The starting design is an 83-residue minibinder that lays its second helix across a largely helical face of its target, a RelE/ParE family toxin from a type II toxin-antitoxin system of Cyclobacterium. Every structure here is generated by a model, and every effect on binding is computed from those structures rather than measured.

The target: MSYKVIPTPNFKKLAKKLAKKYPSLKTDLQYLIETLVENPASGTPLGHNLYKIRMKISSKNRGKSGGARVITFLVTDDQEVYLLHIYDKSQLENLTKDQLVDLLKNAGL

The starting design: DFEPYYRLRFQLRELRAMAARGDDPEDVLKLINIGLGFIRIEIIFLDEDDPEDRELRYLFKALFRRYMRLKRIVKRRIRREAQ

Computed backbone of the complex, before any changes:
């Protein structure tokens, strides 16, 4: 059983912005695609089929811990994993329940 | 940079060969979905103001449709074999 991985418009905007800071981001995201196609429920469950996945940023971690966080939404009936949000761990952002709902609403999910 | 486009186009030829020789259609489907995801990522990072990247966008969109056609064929075979 294989899942398709679909970036939302919000994710695309954030990924383009983050890539200006970290040149490796395109390649790092392609490794994430491989991971999610194999294991769509990867990461820490946030409830309601939302997950938070840690993603290494290859160009970032020389001398620093951390990486990026990616918020995903799993649609088991359609075998889809949506990429909703991405942020740099150094920016430390706890998404509230209302913010997670907004991510889904803005993606039309 | 056209190199990712040529790599993904070559991969499509390999996926078609795998399907034609009867490789496990679930494995082929998985690799198709990885390729589709890669194409989506490539398109995200294209610069709409660069004429070369506008050409690449057109090429990747056409390649995406070709991957989708193979995906439909493979999914149809999975459904027939499950009956």
């Amino acid at each position: 059983m294989s899942y398709k991985v679909i970036p939302t418009p919000n994710f695309k905007k954030l990924a383009k912005k983050l890539a200006k800071k970290y040149p490796s981001l395109k390649t790092d995201l392609q490794y994430l695609i491989e991971t999610l196609v194999e294991n769509p429920a990867s990461g820490t469950p946030l409830g309601h089929n939302l997950y938070k996945i840690r993603m290494k940023i290859s160009s970032k971690n020389r001398g620093k811990s951390g990486g990026a966080r990616v918020i995903t939404f799993l649609v088991t009936d359609d075998q889809e994993v949506y990429l909703l949000h991405i942020y740099d761990k150094s920016q430390l952002e706890n998404l509230t329940k209302d913010q997670l709902v907004d991510l889904l609403k803005n993606a039309g999910l | 940079d056209f190199e990712p486009y040529y790599r993904l186009r070559f991969q499509l030829r390999e996926l078609r060969a795998m399907a034609a020789r009867g490789d496990d259609p679930e494995d082929v489907l998985k690799l198709i979905n990885i390729g589709l995801g890669f194409i989506r990522i490539e398109i995200i990072f294209l610069d709409e103001d660069d004429p070369e990247d506008r050409e690449l966008r057109y090429l990747f969109k056409a390649l995406f449709r070709r991957y989708m056609r193979l995906k439909r064929i493979v999914k149809r075979r999975i459904r027939r074999e499950a009956q």

At one end of the contact, the binder's Leu29, Lys30 and Asn33 meet the target's Ser2, Val37 and Glu38. In the middle, its Ile34, Phe38, Ile41 and Glu42 follow the target helix that carries Lys26, Gln30 and Glu34. Its Arg40, Ile44 and Phe45 cover the stretch from the target's Pro7 to Ala19. Each step makes substitutions in the best binder so far, which we call the template.

Suppose arginine were present in place of Lys30. Would this become a poorer binder? No, it is predicted to be about as good as before. Lysine forms a salt bridge with the target's Glu38, and arginine keeps it while also touching the target's Ser2. Either positive side chain seems to serve, and the template stays as it is.

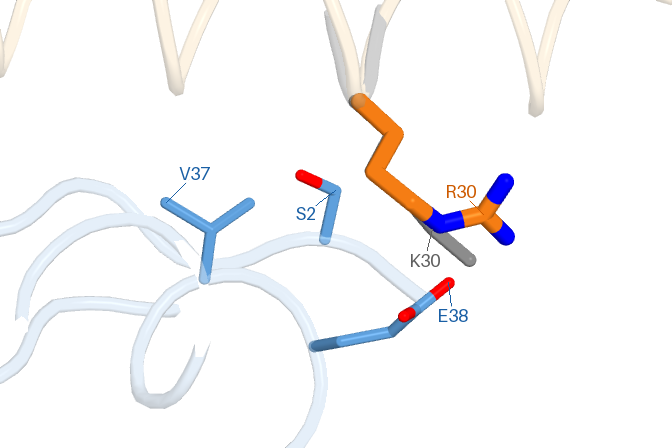
Arginine in place of Lys30 near the target's Ser2, Val37 and Glu38, with the old side chain gray, the new one orange and the target's residues blue. Throughout, dashed lines are the polar contacts of just the one model drawn; the text goes by what most predictions agree on, which may be fewer bonds.

Which direction does the affinity move with glutamate in place of Met68? Upward, by prediction. This position lies on the binder's third helix, and neither side chain makes a lasting contact with the target, so the contacts do not explain the gain. Glu68 joins the template.

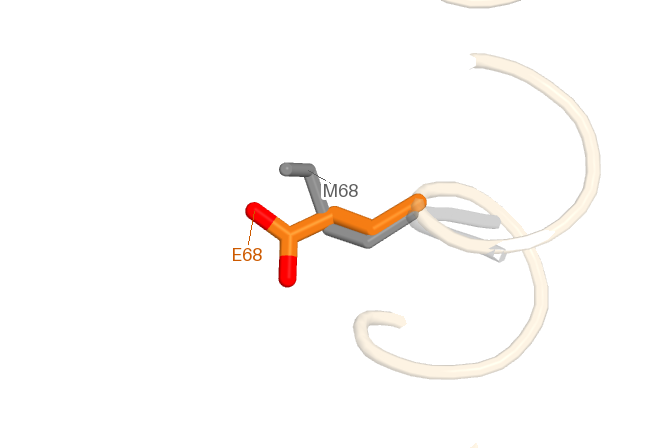
Glutamate in place of Met68, with no target residue near enough to draw.

Is glutamine in place of Phe45 likely to be harmful to binding? Yes, likely very harmful. The phenylalanine ring rests among the target's Ala15, Ala19 and Leu29 and the side chains of Lys16 and Lys26, whose long carbon stems can line a hydrophobic pocket. With glutamine, the model cannot place the binder reliably. A polar amide is presumably a poor match for that surface, and we keep Phe45.

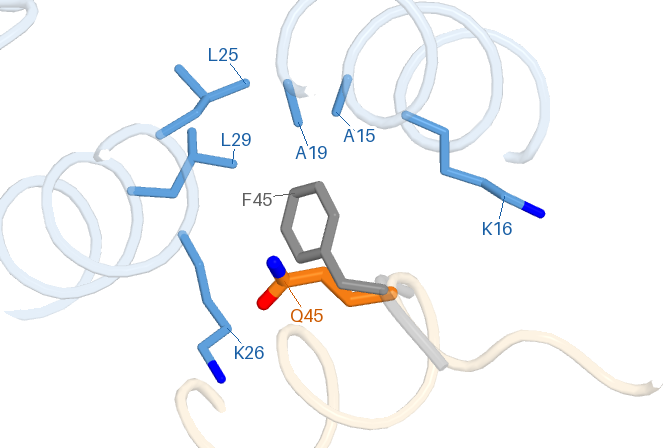
Glutamine in place of Phe45, laid onto the template's pose beside the target's Ala15, Lys16, Ala19, Lys26 and Leu29.

Suppose we had lysine in place of Phe38, alanine in place of Arg40 and valine in place of Phe45. Would the binder be poorer? No, the prediction is about level. Lys38 gains a salt bridge to the target's Glu34, and Ala40 still touches its Pro7. Val45 reaches only the target's Lys26, but the binder's Ile44 now meets Ala15 and its Leu46 makes a backbone hydrogen bond with Lys16. Gains may be offsetting losses, though we cannot separate them here. None of these substitutions is kept.

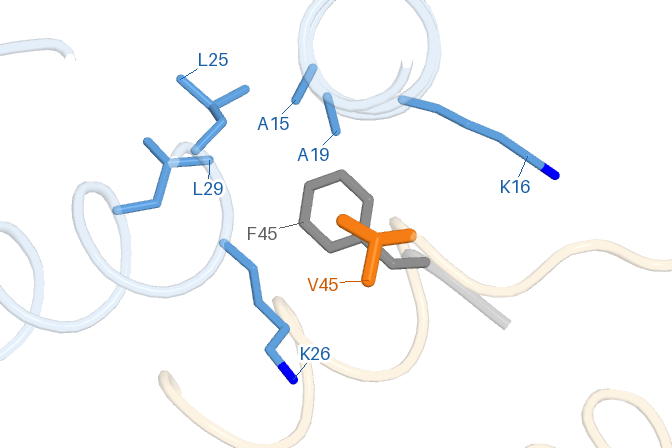
Valine in place of Phe45, with the target's Ala15, Lys16, Ala19, Lys26 and Leu29.

Where does the affinity go with isoleucine in place of Phe45? Sharply downward, the model says, and no dependable pose emerges. Isoleucine is hydrophobic, but it may not cover the pocket between the target's Ala15 and Leu29 as the flat ring does. The similar valine is tolerated alongside other substitutions, so the cost of losing the ring seems to depend on context. The template is unchanged.

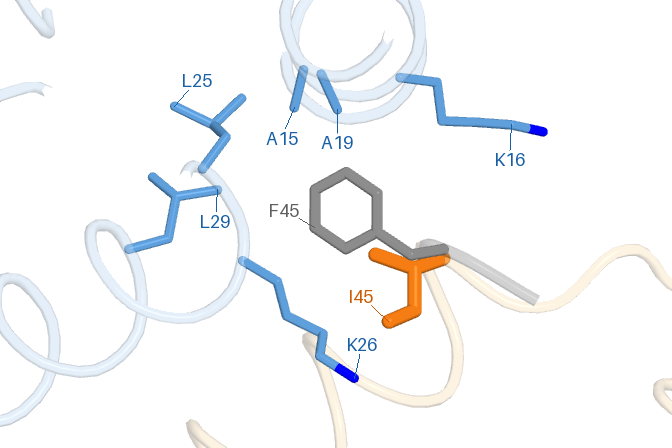
Isoleucine in place of Phe45, laid onto the template's pose near the target's Ala15, Ala19, Lys26 and Leu29.

Is phenylalanine in place of Glu42 likely to hurt? Yes, it is expected to hurt badly. Glutamate makes a salt bridge with the target's Lys26 and a hydrogen bond to its Gln30. The ring lies against both but can form neither bond, and the binder's Ile41 loses touch with the same pair. Packing apparently cannot replace these polar links, so Glu42 stays.

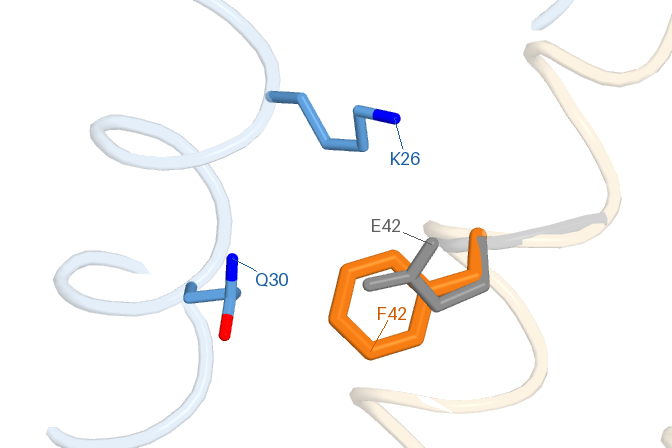
Phenylalanine in place of Glu42, with the target's Lys26 and Gln30.

Suppose glutamate stood in place of Ile34. Would this be a poorer binder? Yes, a far poorer one in the prediction. Isoleucine lies against the target's Glu34 and Val37. The new glutamate does too, but it brings a negative charge close to that of the target's Glu34, and the binder's Phe45 loses contact with Lys16. Repulsion and the loss of a nonpolar partner for the valine probably both count. We keep Ile34.

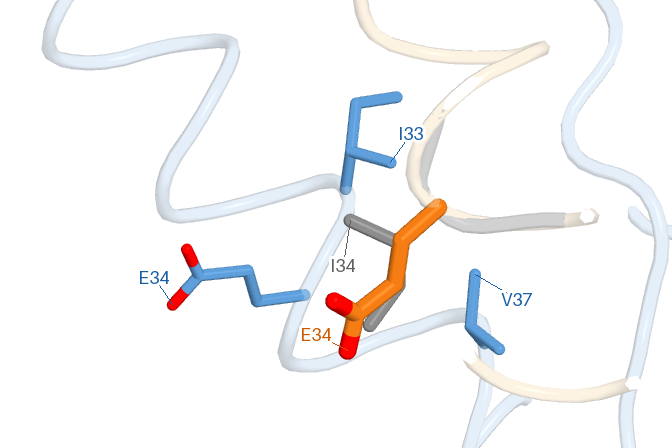
Glutamate in place of the binder's Ile34, with the target's Ile33, Glu34 and Val37.

Which way does the affinity move with lysine in place of Phe38, this time alone? The predicted affinity rises. Phenylalanine lies over the target's Gln30, Ile33 and Glu34. Lysine gives up Ile33 but keeps the other two, adding a salt bridge to Glu34 and a backbone hydrogen bond with Gln30. This polar patch seems to prefer a complementary charge to a ring, which also suggests that lysine masks a cost when combined with Ala40 and Val45. Lys38 enters the template.

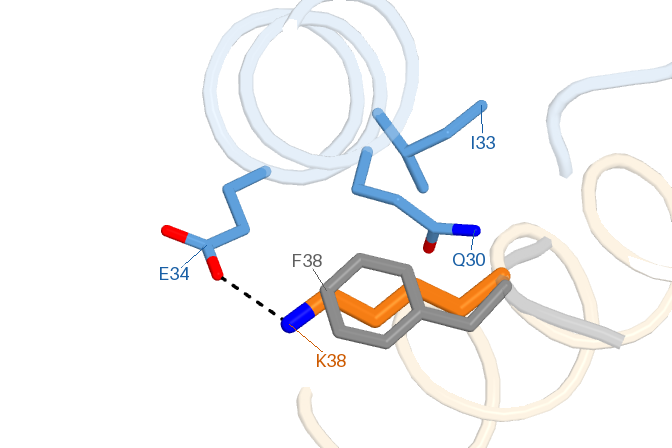
Lysine in place of Phe38, with the target's Gln30, Ile33 and Glu34.

Is leucine in place of Arg40 likely to be harmful? No, likely neutral. Both side chains rest on the target's Pro7, and with leucine the binder's Ile44 also reaches the target's Phe11. Arginine has no salt bridge to lose here, which may be why its charge is dispensable. The template stands.

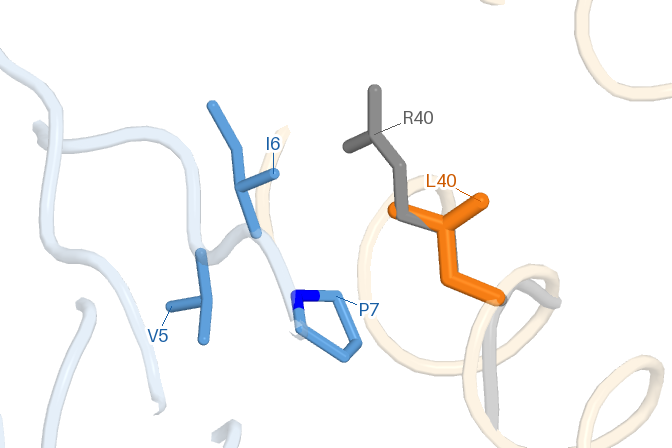
Leucine in place of Arg40, with the target's Val5, Ile6 and Pro7.

Suppose we put alanine in place of Glu42. Would the binder become poorer? Yes, much poorer, as modelled. Alanine only grazes the target's Lys26 and Gln30, and the salt bridge and hydrogen bond are gone. Since a small nonpolar residue fares as badly as a large one, the missing carboxylate is the likely cause. Glu42 remains.

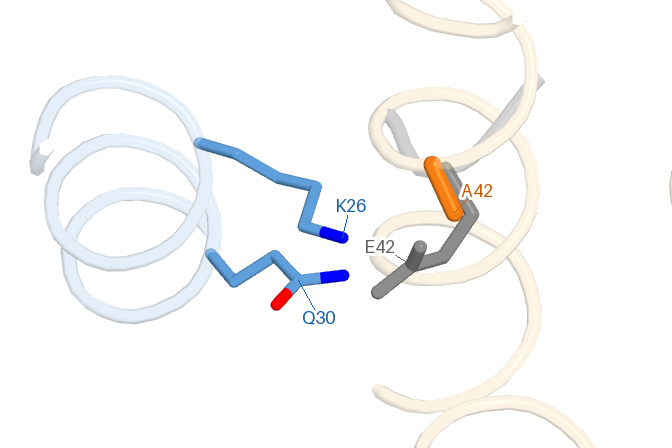
Alanine in place of Glu42, with the target's Lys26 and Gln30.

What happens to the affinity with valine in place of Leu29, alanine in place of Ile44 and tyrosine in place of Phe45? It is predicted to fall steeply, and the binder's position becomes uncertain. In the template, Leu29 touches the target's Ser2, Ile44 its Pro7 and Lys12, and Phe45 the pocket around its Ala19. Two side chains shrink and a hydroxyl is added to the ring. Any of these could be responsible, and none is carried forward.

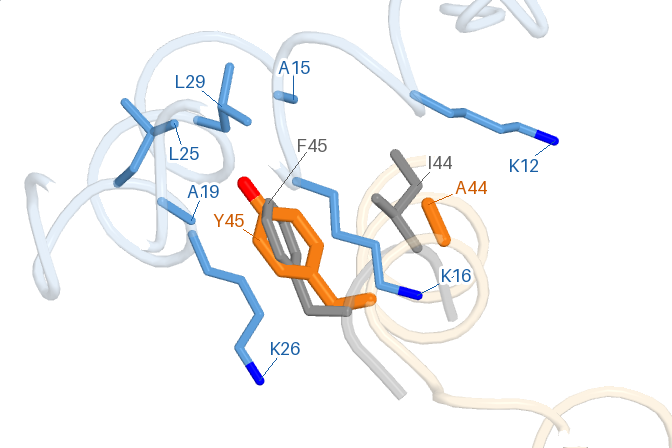
Tyrosine in place of Phe45 and alanine in place of Ile44, with target residues including Lys12, Ala15, Lys16, Ala19 and Lys26.

Are glutamate in place of Lys30, arginine in place of Ile44 and leucine in place of Phe45 likely to be harmful together? Yes, likely severely so, with no trustworthy pose to inspect. Glu30 would set a negative charge where lysine pairs with the target's Glu38. Arg44 would bring a positive one near the target's Lys12, and Leu45 removes the ring from its pocket. Each is a plausible cause, but none is tested alone. We leave the template as it is.

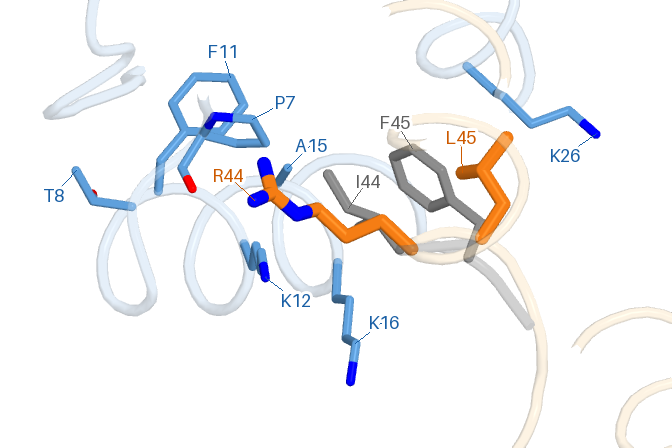
Leucine in place of Phe45 and arginine in place of Ile44, laid onto the template's pose by the target's Pro7, Phe11, Lys12, Lys16 and Lys26.

Suppose we combine arginine in place of Lys30, leucine in place of Arg40 and glutamate in place of Lys71. Would that make a poorer binder? No, a better one is predicted. Arg30 keeps the bridge to the target's Glu38 and Leu40 stays on its Pro7, while the binder's Glu26 and Leu29 lose contacts with the target's Met1 and Ser2. On the third helix, Lys71 only brushes the target's Lys4, a like charge, whereas Glu71 forms a salt bridge with it. The first two substitutions are neutral singly on earlier templates, which points toward Glu71 without isolating its effect. All three pass into the template.

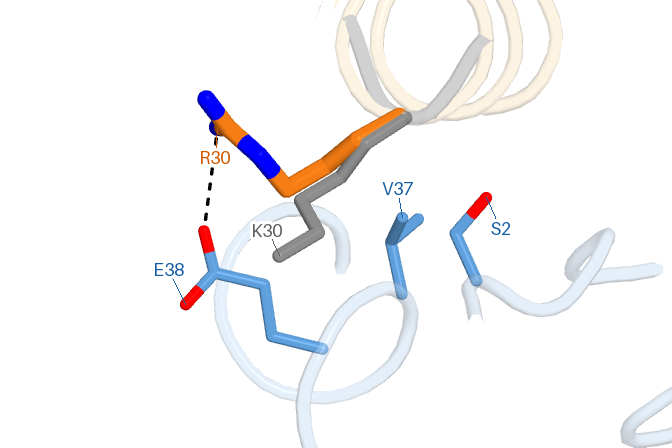
Arginine in place of Lys30, with the target's Ser2, Val37 and Glu38.

Which direction does the affinity take with arginine in place of Lys38, valine in place of Ile41 and methionine in place of Phe45? By prediction, it stays put. Arg38 preserves the bridge to the target's Glu34. Val41 keeps the target's Leu29 and Gln30 and trades Ile33 for Lys26. Met45 lets go of the target's Ala15, Lys16 and Leu29 but lies against Ala19, Leu25 and Lys26, while the binder's Ile44 and Leu46 pick up Lys16. In this company, a flexible hydrophobic chain seems able to stand in for the ring. With no gain, the template holds.

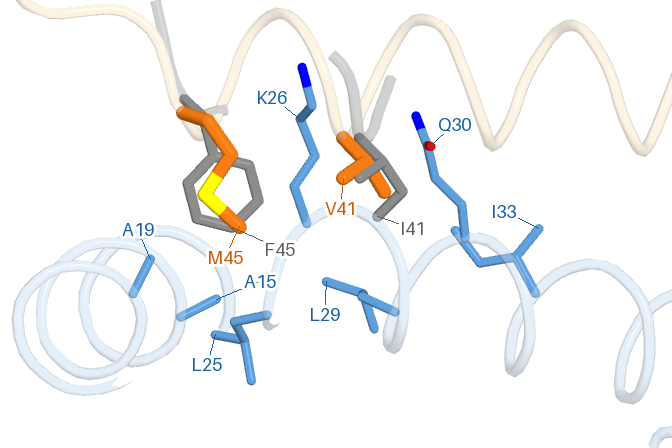
Methionine in place of Phe45 and valine in place of Ile41, with target residues including Ala19, Leu25, Lys26, Leu29, Gln30 and Ile33.

Is aspartate in place of Glu42 likely to do harm? No, it is expected to be neutral. Though shorter, it still forms the salt bridge with the target's Lys26 and the hydrogen bond to its Gln30. Some packing on Lys26 goes, as does the backbone hydrogen bond from the binder's Lys38. The acidic group evidently matters more than chain length, and the template keeps glutamate.

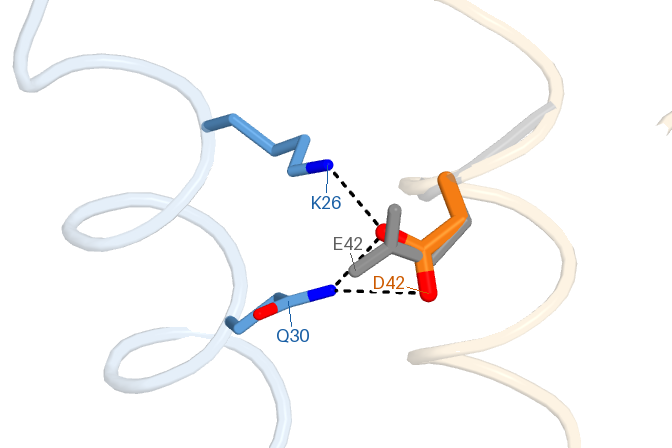
Aspartate in place of Glu42, with the target's Lys26 and Gln30.

Suppose there were leucine in place of Gly37, aspartate in place of Lys38 and alanine in place of Glu42. Would the binder be poorer? Yes, far poorer by prediction, and the model finds no convincing placement. Gly37 just skims the target's Val5 and Ile33, so leucine might crowd them, and Asp38 would face the like charge of the target's Glu34. But Ala42 is very damaging alone on an earlier template, so we cannot assign a cost to the other two. All are set aside.

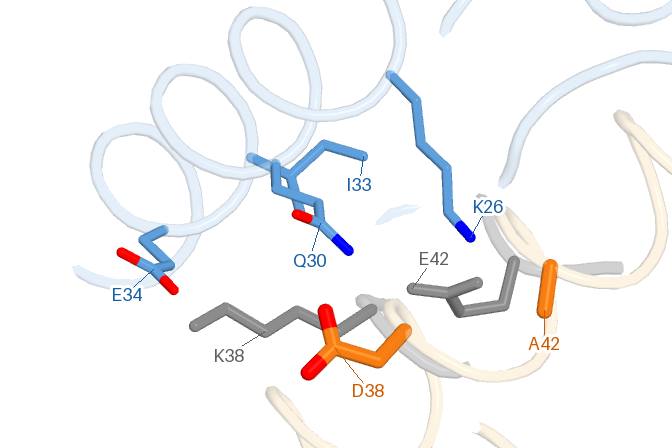
Aspartate in place of Lys38 and alanine in place of Glu42, with the target's Lys26, Gln30, Ile33 and Glu34.

Which way does the affinity move with aspartate in place of Leu40? Nowhere; the computed result is about the same. Aspartate still touches the target's Pro7, with small rearrangements nearby: the binder's Ile44 leaves Pro7 and its Ile41 regains the target's Lys26. Positive, nonpolar and negative side chains all serve here, suggesting a position that asks little of its occupant. Leu40 stays in the template.

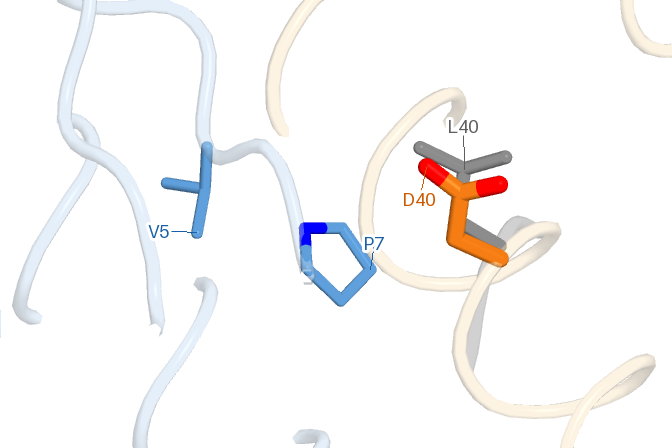
Aspartate in place of Leu40, with the target's Val5 and Pro7.

Is valine in place of Ile32 likely to be harmful? No, likely neutral. The position is on the binder's second helix, but neither residue has a persistent contact with the target, so trimming one carbon presumably leaves the interface undisturbed. The template keeps Ile32.

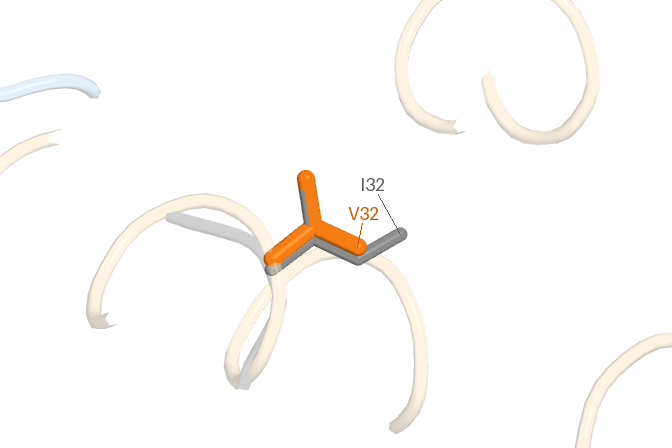
Valine in place of Ile32, with no target residue close enough to draw.

The best design overall is therefore the template carrying Arg30, Lys38, Leu40, Glu68 and Glu71. Its interface is modelled with confidence, and it is predicted to bind far better than the starting design.

Its sequence: DFEPYYRLRFQLRELRAMAARGDDPEDVLRLINIGLGKILIEIIFLDEDDPEDRELRYLFKALFRRYERLERIVKRRIRREAQ

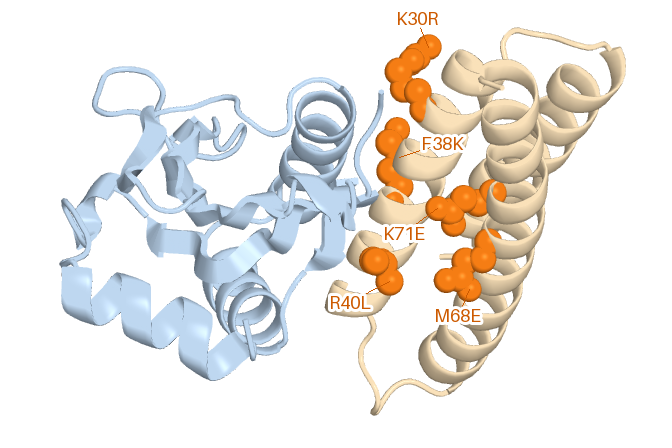
The whole final complex, with the target pale blue, the binder pale orange and the side chains that differ from the start as orange spheres.

What does this target want from a binder? The predictions favor a helix with hydrophobic contacts flanked by matched charges. Binder position 45 does most dependably with phenylalanine in the pocket formed by the target's Ala15, Lys16, Ala19, Lys26 and Leu29; methionine and valine pass only as tested alongside other substitutions. Isoleucines at binder positions 34, 41 and 44 continue that nonpolar face. The favored charges are an acid at 42 for the target's Lys26 and Gln30, a base at 38 for its Glu34, a base at 30 for its Glu38 and, less certainly, an acid at 71 for its Lys4. Glutamate at 68 helps for reasons the contacts do not show, while position 40 is permissive. The predictions argue against removing the carboxylate at 42, placing one at 34, or putting glutamine or isoleucine alone in place of Phe45.